# Editing a nanobody against a DUF4365 protein

The target was a DUF4365 domain-containing protein from Bacillales. Its modelled binding site took in the N-terminal strand, the helical and loop segments that follow, and a few residues from later in the chain.

Target sequence: MQFVTTPGVERLGSRDWNLIITIVTRLYQDNEYFLSFEAKTGNTVVTDGNENHLCTIDKLIFPPYVKVWAIYGDDGNSKYYTFLLPEEY

Starting nanobody (VHH): QVQLQESGGGLVQAGGSLRLSCAASGTTSSIYSMGWYRQAPGKERELVAGINSDDLTLYADSVKSRFTISRDNAKNTVYLQMNSLKPEDTAVYYCAATLIGDSEPKYWGQGTQVTVSS

In silico complex, binder last:
């Protein structure tokens, strides 16, 4: 499993990628292929592509007022998630 | 107390390949992750690839599938295999190390120039 960032996510600054990658890897085991990260009241809420709640993280892993997507891809050689801002889609 | 030494840069034609190496020395047991950043003239330094102590890899989208990061724990060395090189890959490539407990790189190499001609 590989992980990929876009310029928009890179510009958010330093992130706890170990925690983020751990969360995404766990959700991959649950067949969750579209993830939306959004800050809510000092926590981070993760939903799927249909706004269903997947988990809540008791810290801000991305800045407040930003939404970050993680989208599963498979190019035949590797399986990966791409982290991107919605406007980069 | 970590020193990083890059090698393997040079001039290459578009479509070609290069392999960068970064050897770490000093208190290497404190290193959690290592990676590569690049800086082209007039641009900000940007992430290229990283690898952590669990062998999980992180790539910039612009290099996904063309570049591969790997490491040799016995030698405290990380490698960047760069295939299908494009002129826009031209930059100074820096090795960086992030320590246990830190969220951003603390140690940097001096850089190695990669130039891709069309």

Nothing was measured in the lab: every structure and every effect came from prediction. Numbering runs sequentially along each chain and follows no antibody scheme.

At the start, binder T57, Y59 and D61 made backbone hydrogen bonds along target F3 and T5. Binder L56 lay against target I21, and L58 against target F3, V4 and W17. Framework K64 formed a salt bridge with target D75, and Y32 in CDR1 touched target N18.

## CDR2 and the target's N-terminal strand

The first variant, T to V at position 57 of the binder, was predicted to be harmless but brought no gain, and was not kept. Valine preserved the backbone bond to target F3 and added contact with Q2. The two side chains have similar shapes, so the threonine hydroxyl apparently mattered little.

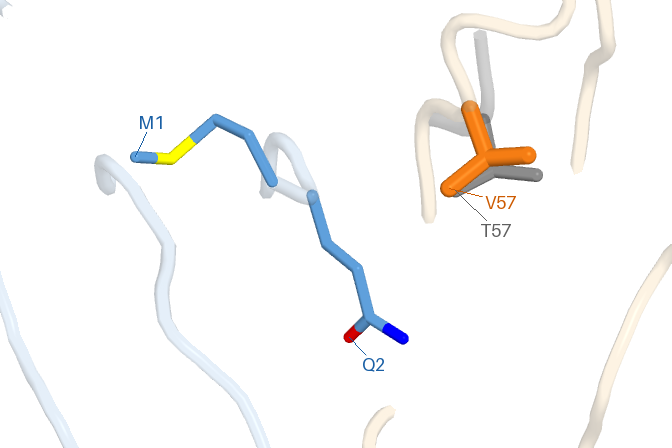
T to V at position 57, with the old side chain gray, the new one orange, and target M1 and Q2 blue. These views use one predicted model apiece and draw its polar contacts as dashes; the discussion ignores those that don't recur across predictions.

L to M at position 58 came out behind the starting design in the prediction. Leucine had rested on target F3, V4 and W17, whereas the variant could not be placed reliably. Methionine is also hydrophobic, so its longer, more flexible shape may have been the problem.

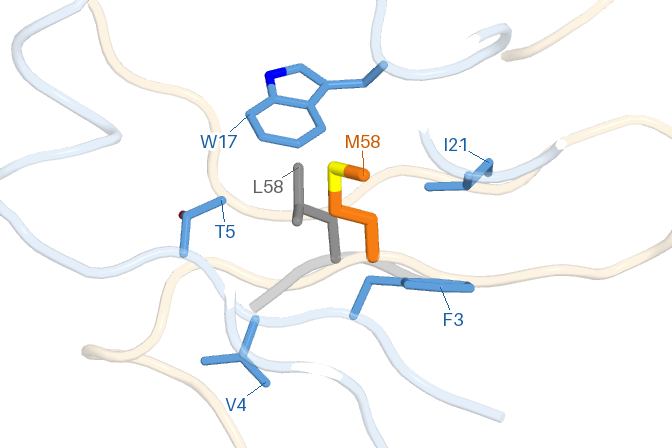
L to M at position 58, with target F3, V4, T5, W17 and I21.

T to P at position 57 was predicted to be helpful and became the running best. Proline retained the backbone bond to target F3 and gained contact with Q2. Valine had done the same without benefit, which suggests that proline's ring helped by holding the backbone in a suitable conformation.

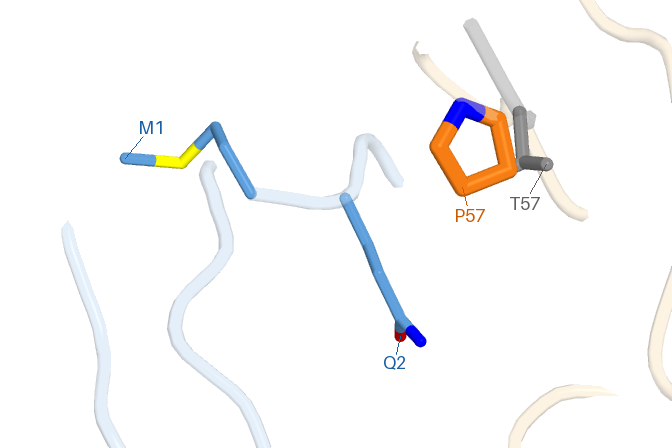
T to P at position 57, beside target M1 and Q2.

Repeated with P57 in place, L to M at position 58 underperformed badly in silico. Leucine now touched target T5 as well as F3, V4 and W17, and methionine again left the docking uncertain.

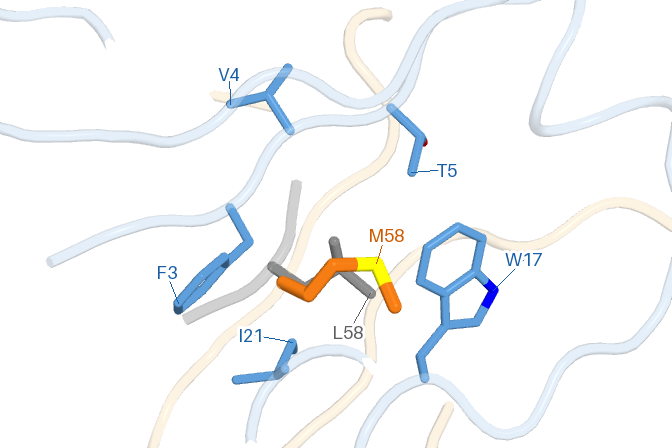
L to M at position 58, among target F3, V4, T5, W17 and I21.

## The CDRs along the target's strand, loop and helix

In CDR3, S to L at position 103 was predicted to be very harmful. Serine had sat against target D16, and with leucine no dependable complex emerged. A larger, nonpolar side chain probably suited this charged loop poorly.

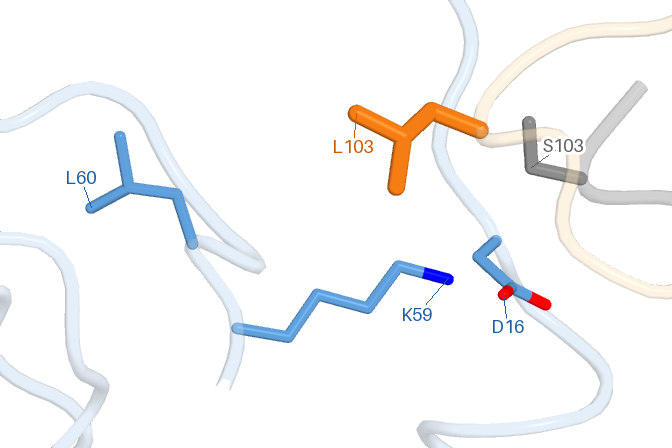
S to L at position 103, with target D16, K59 and L60.

Y to P at position 59 was predicted to destabilize the complex severely. Tyrosine had touched target Q2 while its backbone bonded to F3 and T5. The variant's placement was unreliable, but proline lacks an amide hydrogen and plausibly broke that pairing.

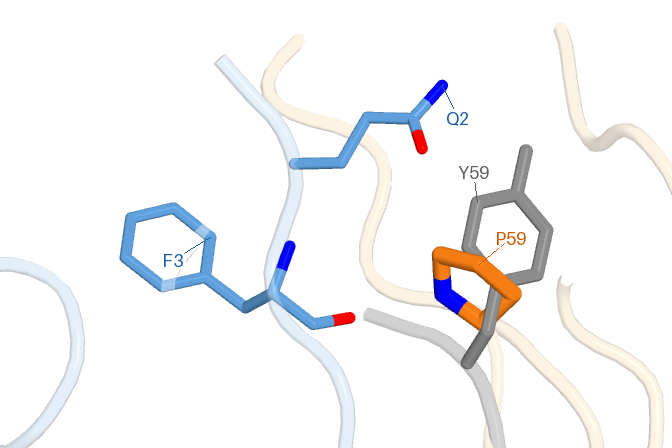
Y to P at position 59, laid onto the earlier design's pose, with target Q2 and F3.

S to R at position 33, in CDR1, came out level with the running best in the prediction and was set aside. Serine had no consistent partner, while arginine hydrogen-bonded to target N18. Binder D102 also gained a backbone hydrogen bond to that residue, and binder E46 no longer sat near the like-charged target E10. These attractive-looking changes yielded no net advantage.

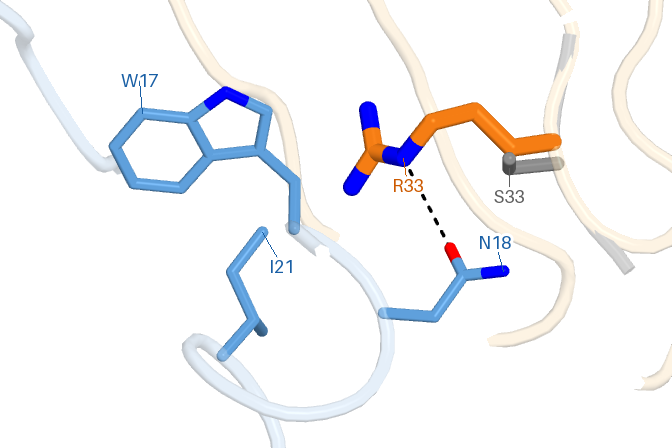
S to R at position 33, with target W17, N18 and I21.

Back in CDR2, L to P at position 58 fell far behind in the prediction, with no trustworthy binding geometry. Proline would probably both distort the strand and fail to cover target F3, V4, T5 and W17 as leucine had.

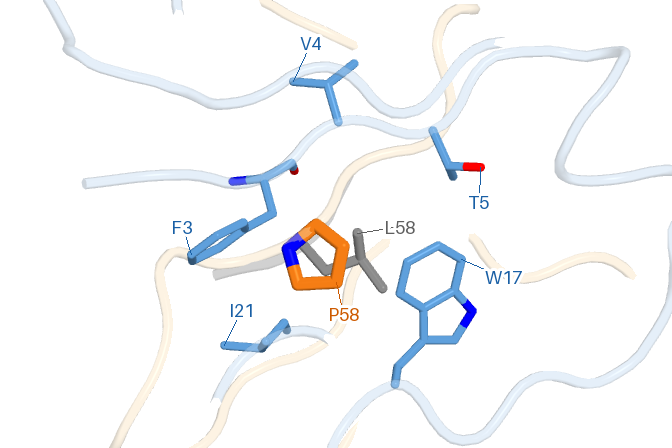
L to P at position 58, overlaid on the earlier design's pose, with target F3, V4, T5, W17 and I21.

P to W at position 57 greatly underperformed in silico. Proline's contacts with target Q2 and F3 gave way to an uncertain arrangement. The edit removed the backbone restraint, and since threonine and valine had been accommodated, tryptophan's bulk may have added to the cost.

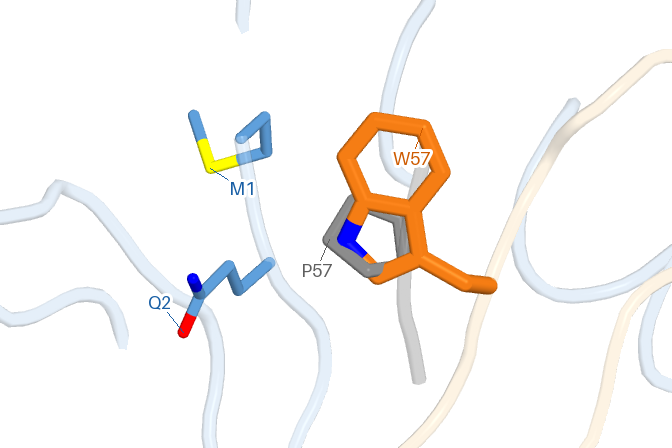
P to W at position 57, beside target M1 and Q2.

L to D at position 58 was predicted to be strongly destabilizing, and the nanobody found no convincing placement. Leucine's site on target F3, V4, T5 and W17 was largely nonpolar, and burying a carboxylate there would likely be costly.

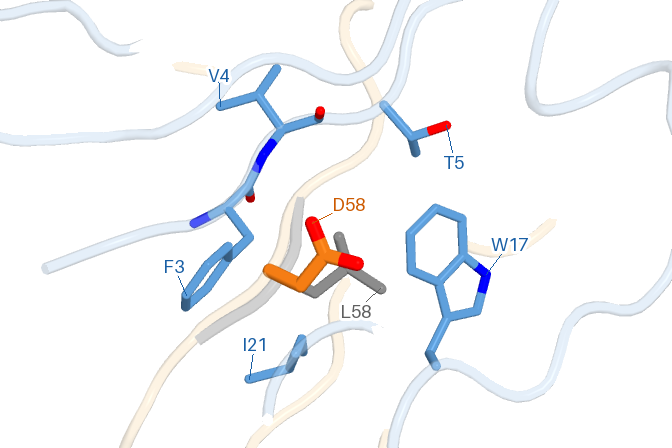
L to D at position 58, laid onto the earlier design's pose, with target F3, V4, T5, W17 and I21.

S to D at position 103 came out ahead in the prediction and joined P57 in the running best. Aspartate lay against target D16 just as serine had, so the contacts did not explain the gain. Target R15 and K59 were nearby, and their positive charge may have favored an acid here.

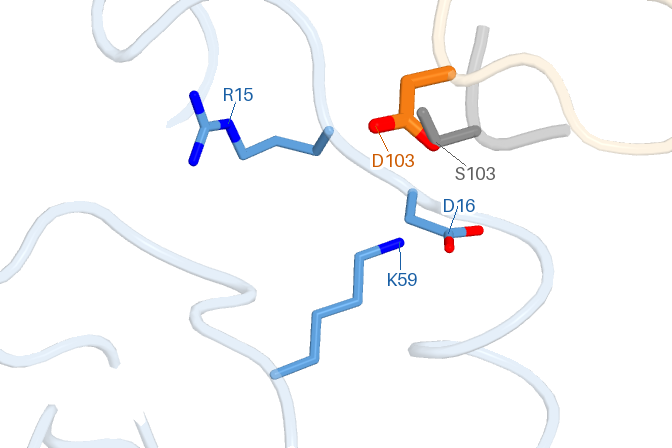
S to D at position 103, with target R15, D16 and K59.

## CDR2 side chains around target F3

L to N at position 56 was predicted to be very harmful relative to the new running best. Leucine had spanned target F3 in the strand and I21 in the helix, while the asparagine variant could not be docked with confidence. The two residues are similar in size, which points to polarity as the likely cause.

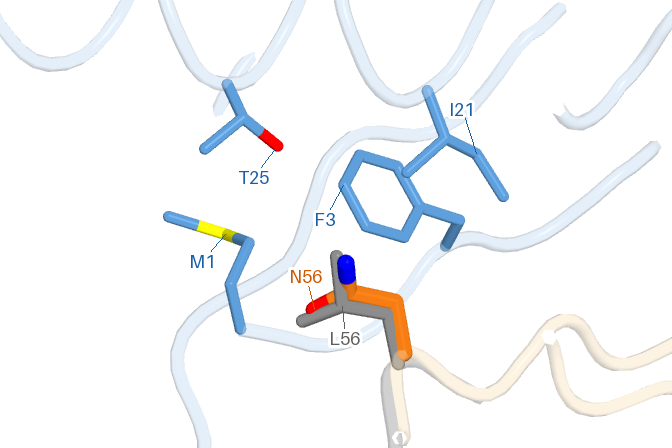
L to N at position 56, with target M1, F3, I21 and T25.

L to Y at position 58 underperformed by a wide margin in silico. No clear arrangement replaced leucine's fit against target F3, V4, T5 and W17, perhaps because the aromatic ring was too large.

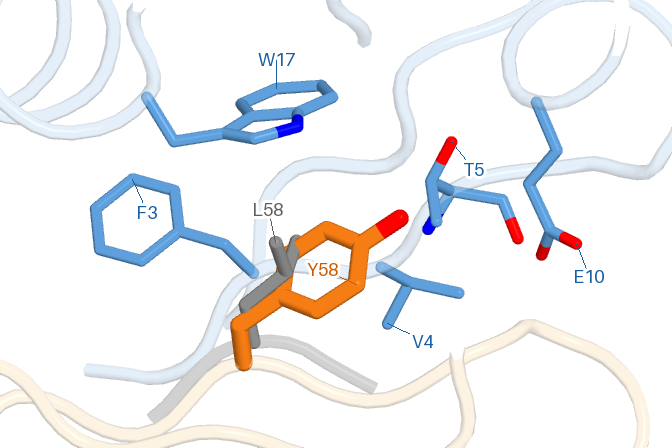
L to Y at position 58, overlaid on the earlier design's pose, with target F3, V4, T5, E10 and W17.

The prediction put Y to K at position 59 far behind, leaving its binding mode unresolved. Unlike proline, lysine could in principle keep the backbone bonds to target F3 and T5. The tyrosine side chain therefore probably mattered too, through its contact with target Q2 or by supporting the binder's own fold.

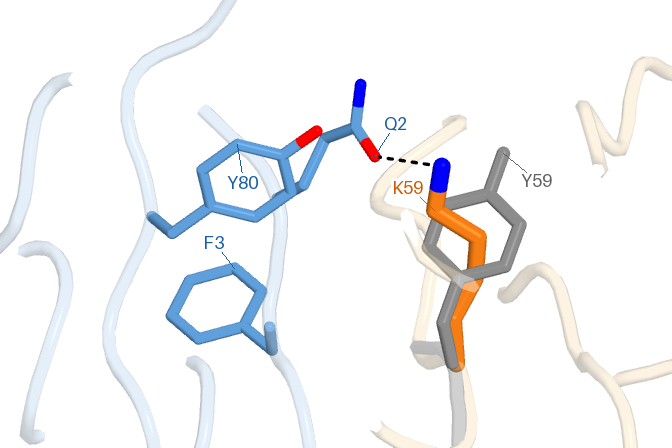
Y to K at position 59, with target Q2, F3 and Y80.

## CDR1 and target N18

Y to D at position 32 was predicted to stabilize the complex greatly and was carried forward with P57 and D103. Tyrosine had simply rested on target N18. Aspartate kept that contact and added a hydrogen bond, despite lying near the like-charged target D16.

Elsewhere, binder N52 now touched and hydrogen-bonded to target N18, and binder D103 exchanged its packing against target D16 for a backbone bond with R15. The smaller side chain may have let all three CDRs settle into a better fit.

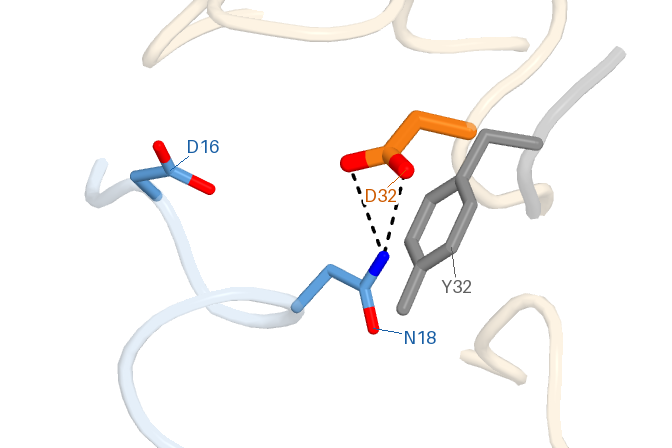
Y to D at position 32, with target D16 and N18.

## The middle of the paired strand

L to I at position 58 underperformed this running best in silico. Isoleucine still reached target F3, T5 and W17 but lost V4, and binder Y59 lost its contact with target Q2. Even moving the side chain's branch point seemed to loosen the fit.

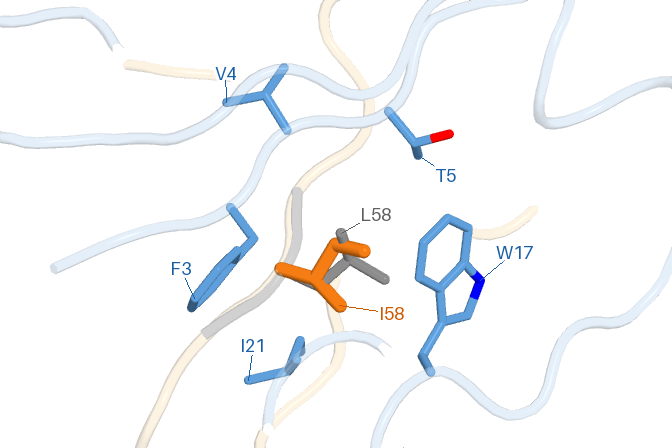
L to I at position 58, with target F3, V4, T5, W17 and I21.

P to T at position 57, a return to the starting residue, was predicted to be very harmful. The backbone bond to target F3 survived, but contact with Q2 disappeared. Farther away, binder D32 no longer packed against target N18 or sat near D16, and binder D103 traded its backbone bond with target R15 for its old D16 contact. Proline may thus have influenced how the whole nanobody sat.

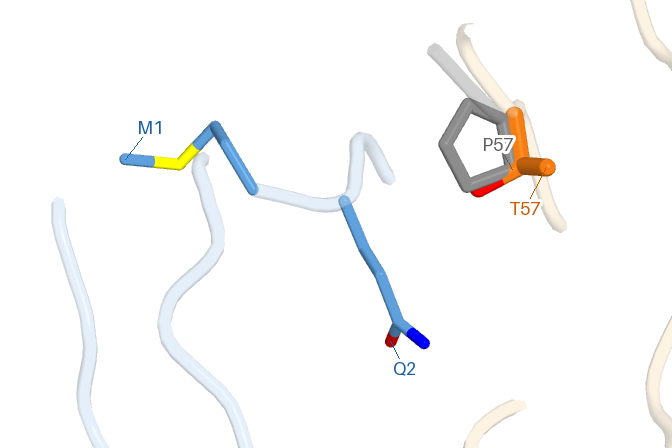
P to T at position 57, beside target M1 and Q2.

## The whole interface

The overall best design carried Y to D at position 32, T to P at position 57 and S to D at position 103. It came out far ahead of the start in the prediction, with a confidently modelled interface.

Final sequence: QVQLQESGGGLVQAGGSLRLSCAASGTTSSIDSMGWYRQAPGKERELVAGINSDDLPLYADSVKSRFTISRDNAKNTVYLQMNSLKPEDTAVYYCAATLIGDDEPKYWGQGTQVTVSS

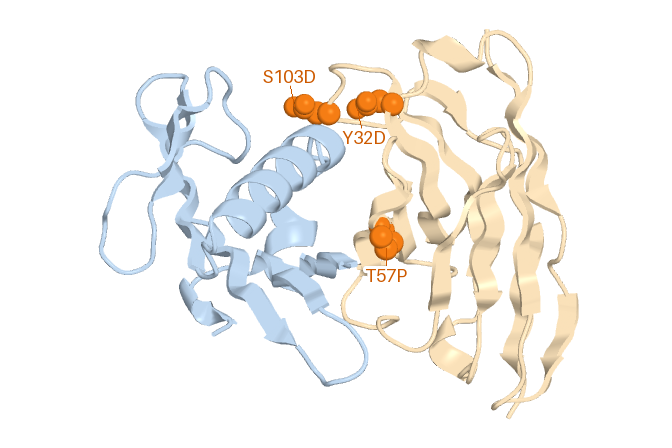
The final complex, with the target pale blue, the binder pale orange and the side chains that differ from the start as orange spheres.

The predictions favored a binder that pairs its backbone with target F3 and T5 through positions 57, 59 and 61. Proline did best at 57 and tyrosine at 59, with leucines at 56 and 58 covering the target's hydrophobic F3, V4, W17 and I21. Binder D61 and K64, the latter bridging to target D75, stayed in contact but were never varied.

At the polar end, the predictions favored aspartates at 32 and 103. Binder D32, N52 and S53 hydrogen-bonded to target N18, while binder D103 met the backbone of target R15 and formed a salt bridge with K59. Both acids were tolerated near target D16.

The predictions disfavored every replacement tried for binder L58, even hydrophobic ones, along with asparagine at 56, tryptophan or a return to threonine at 57, proline or lysine at 59, and leucine at 103.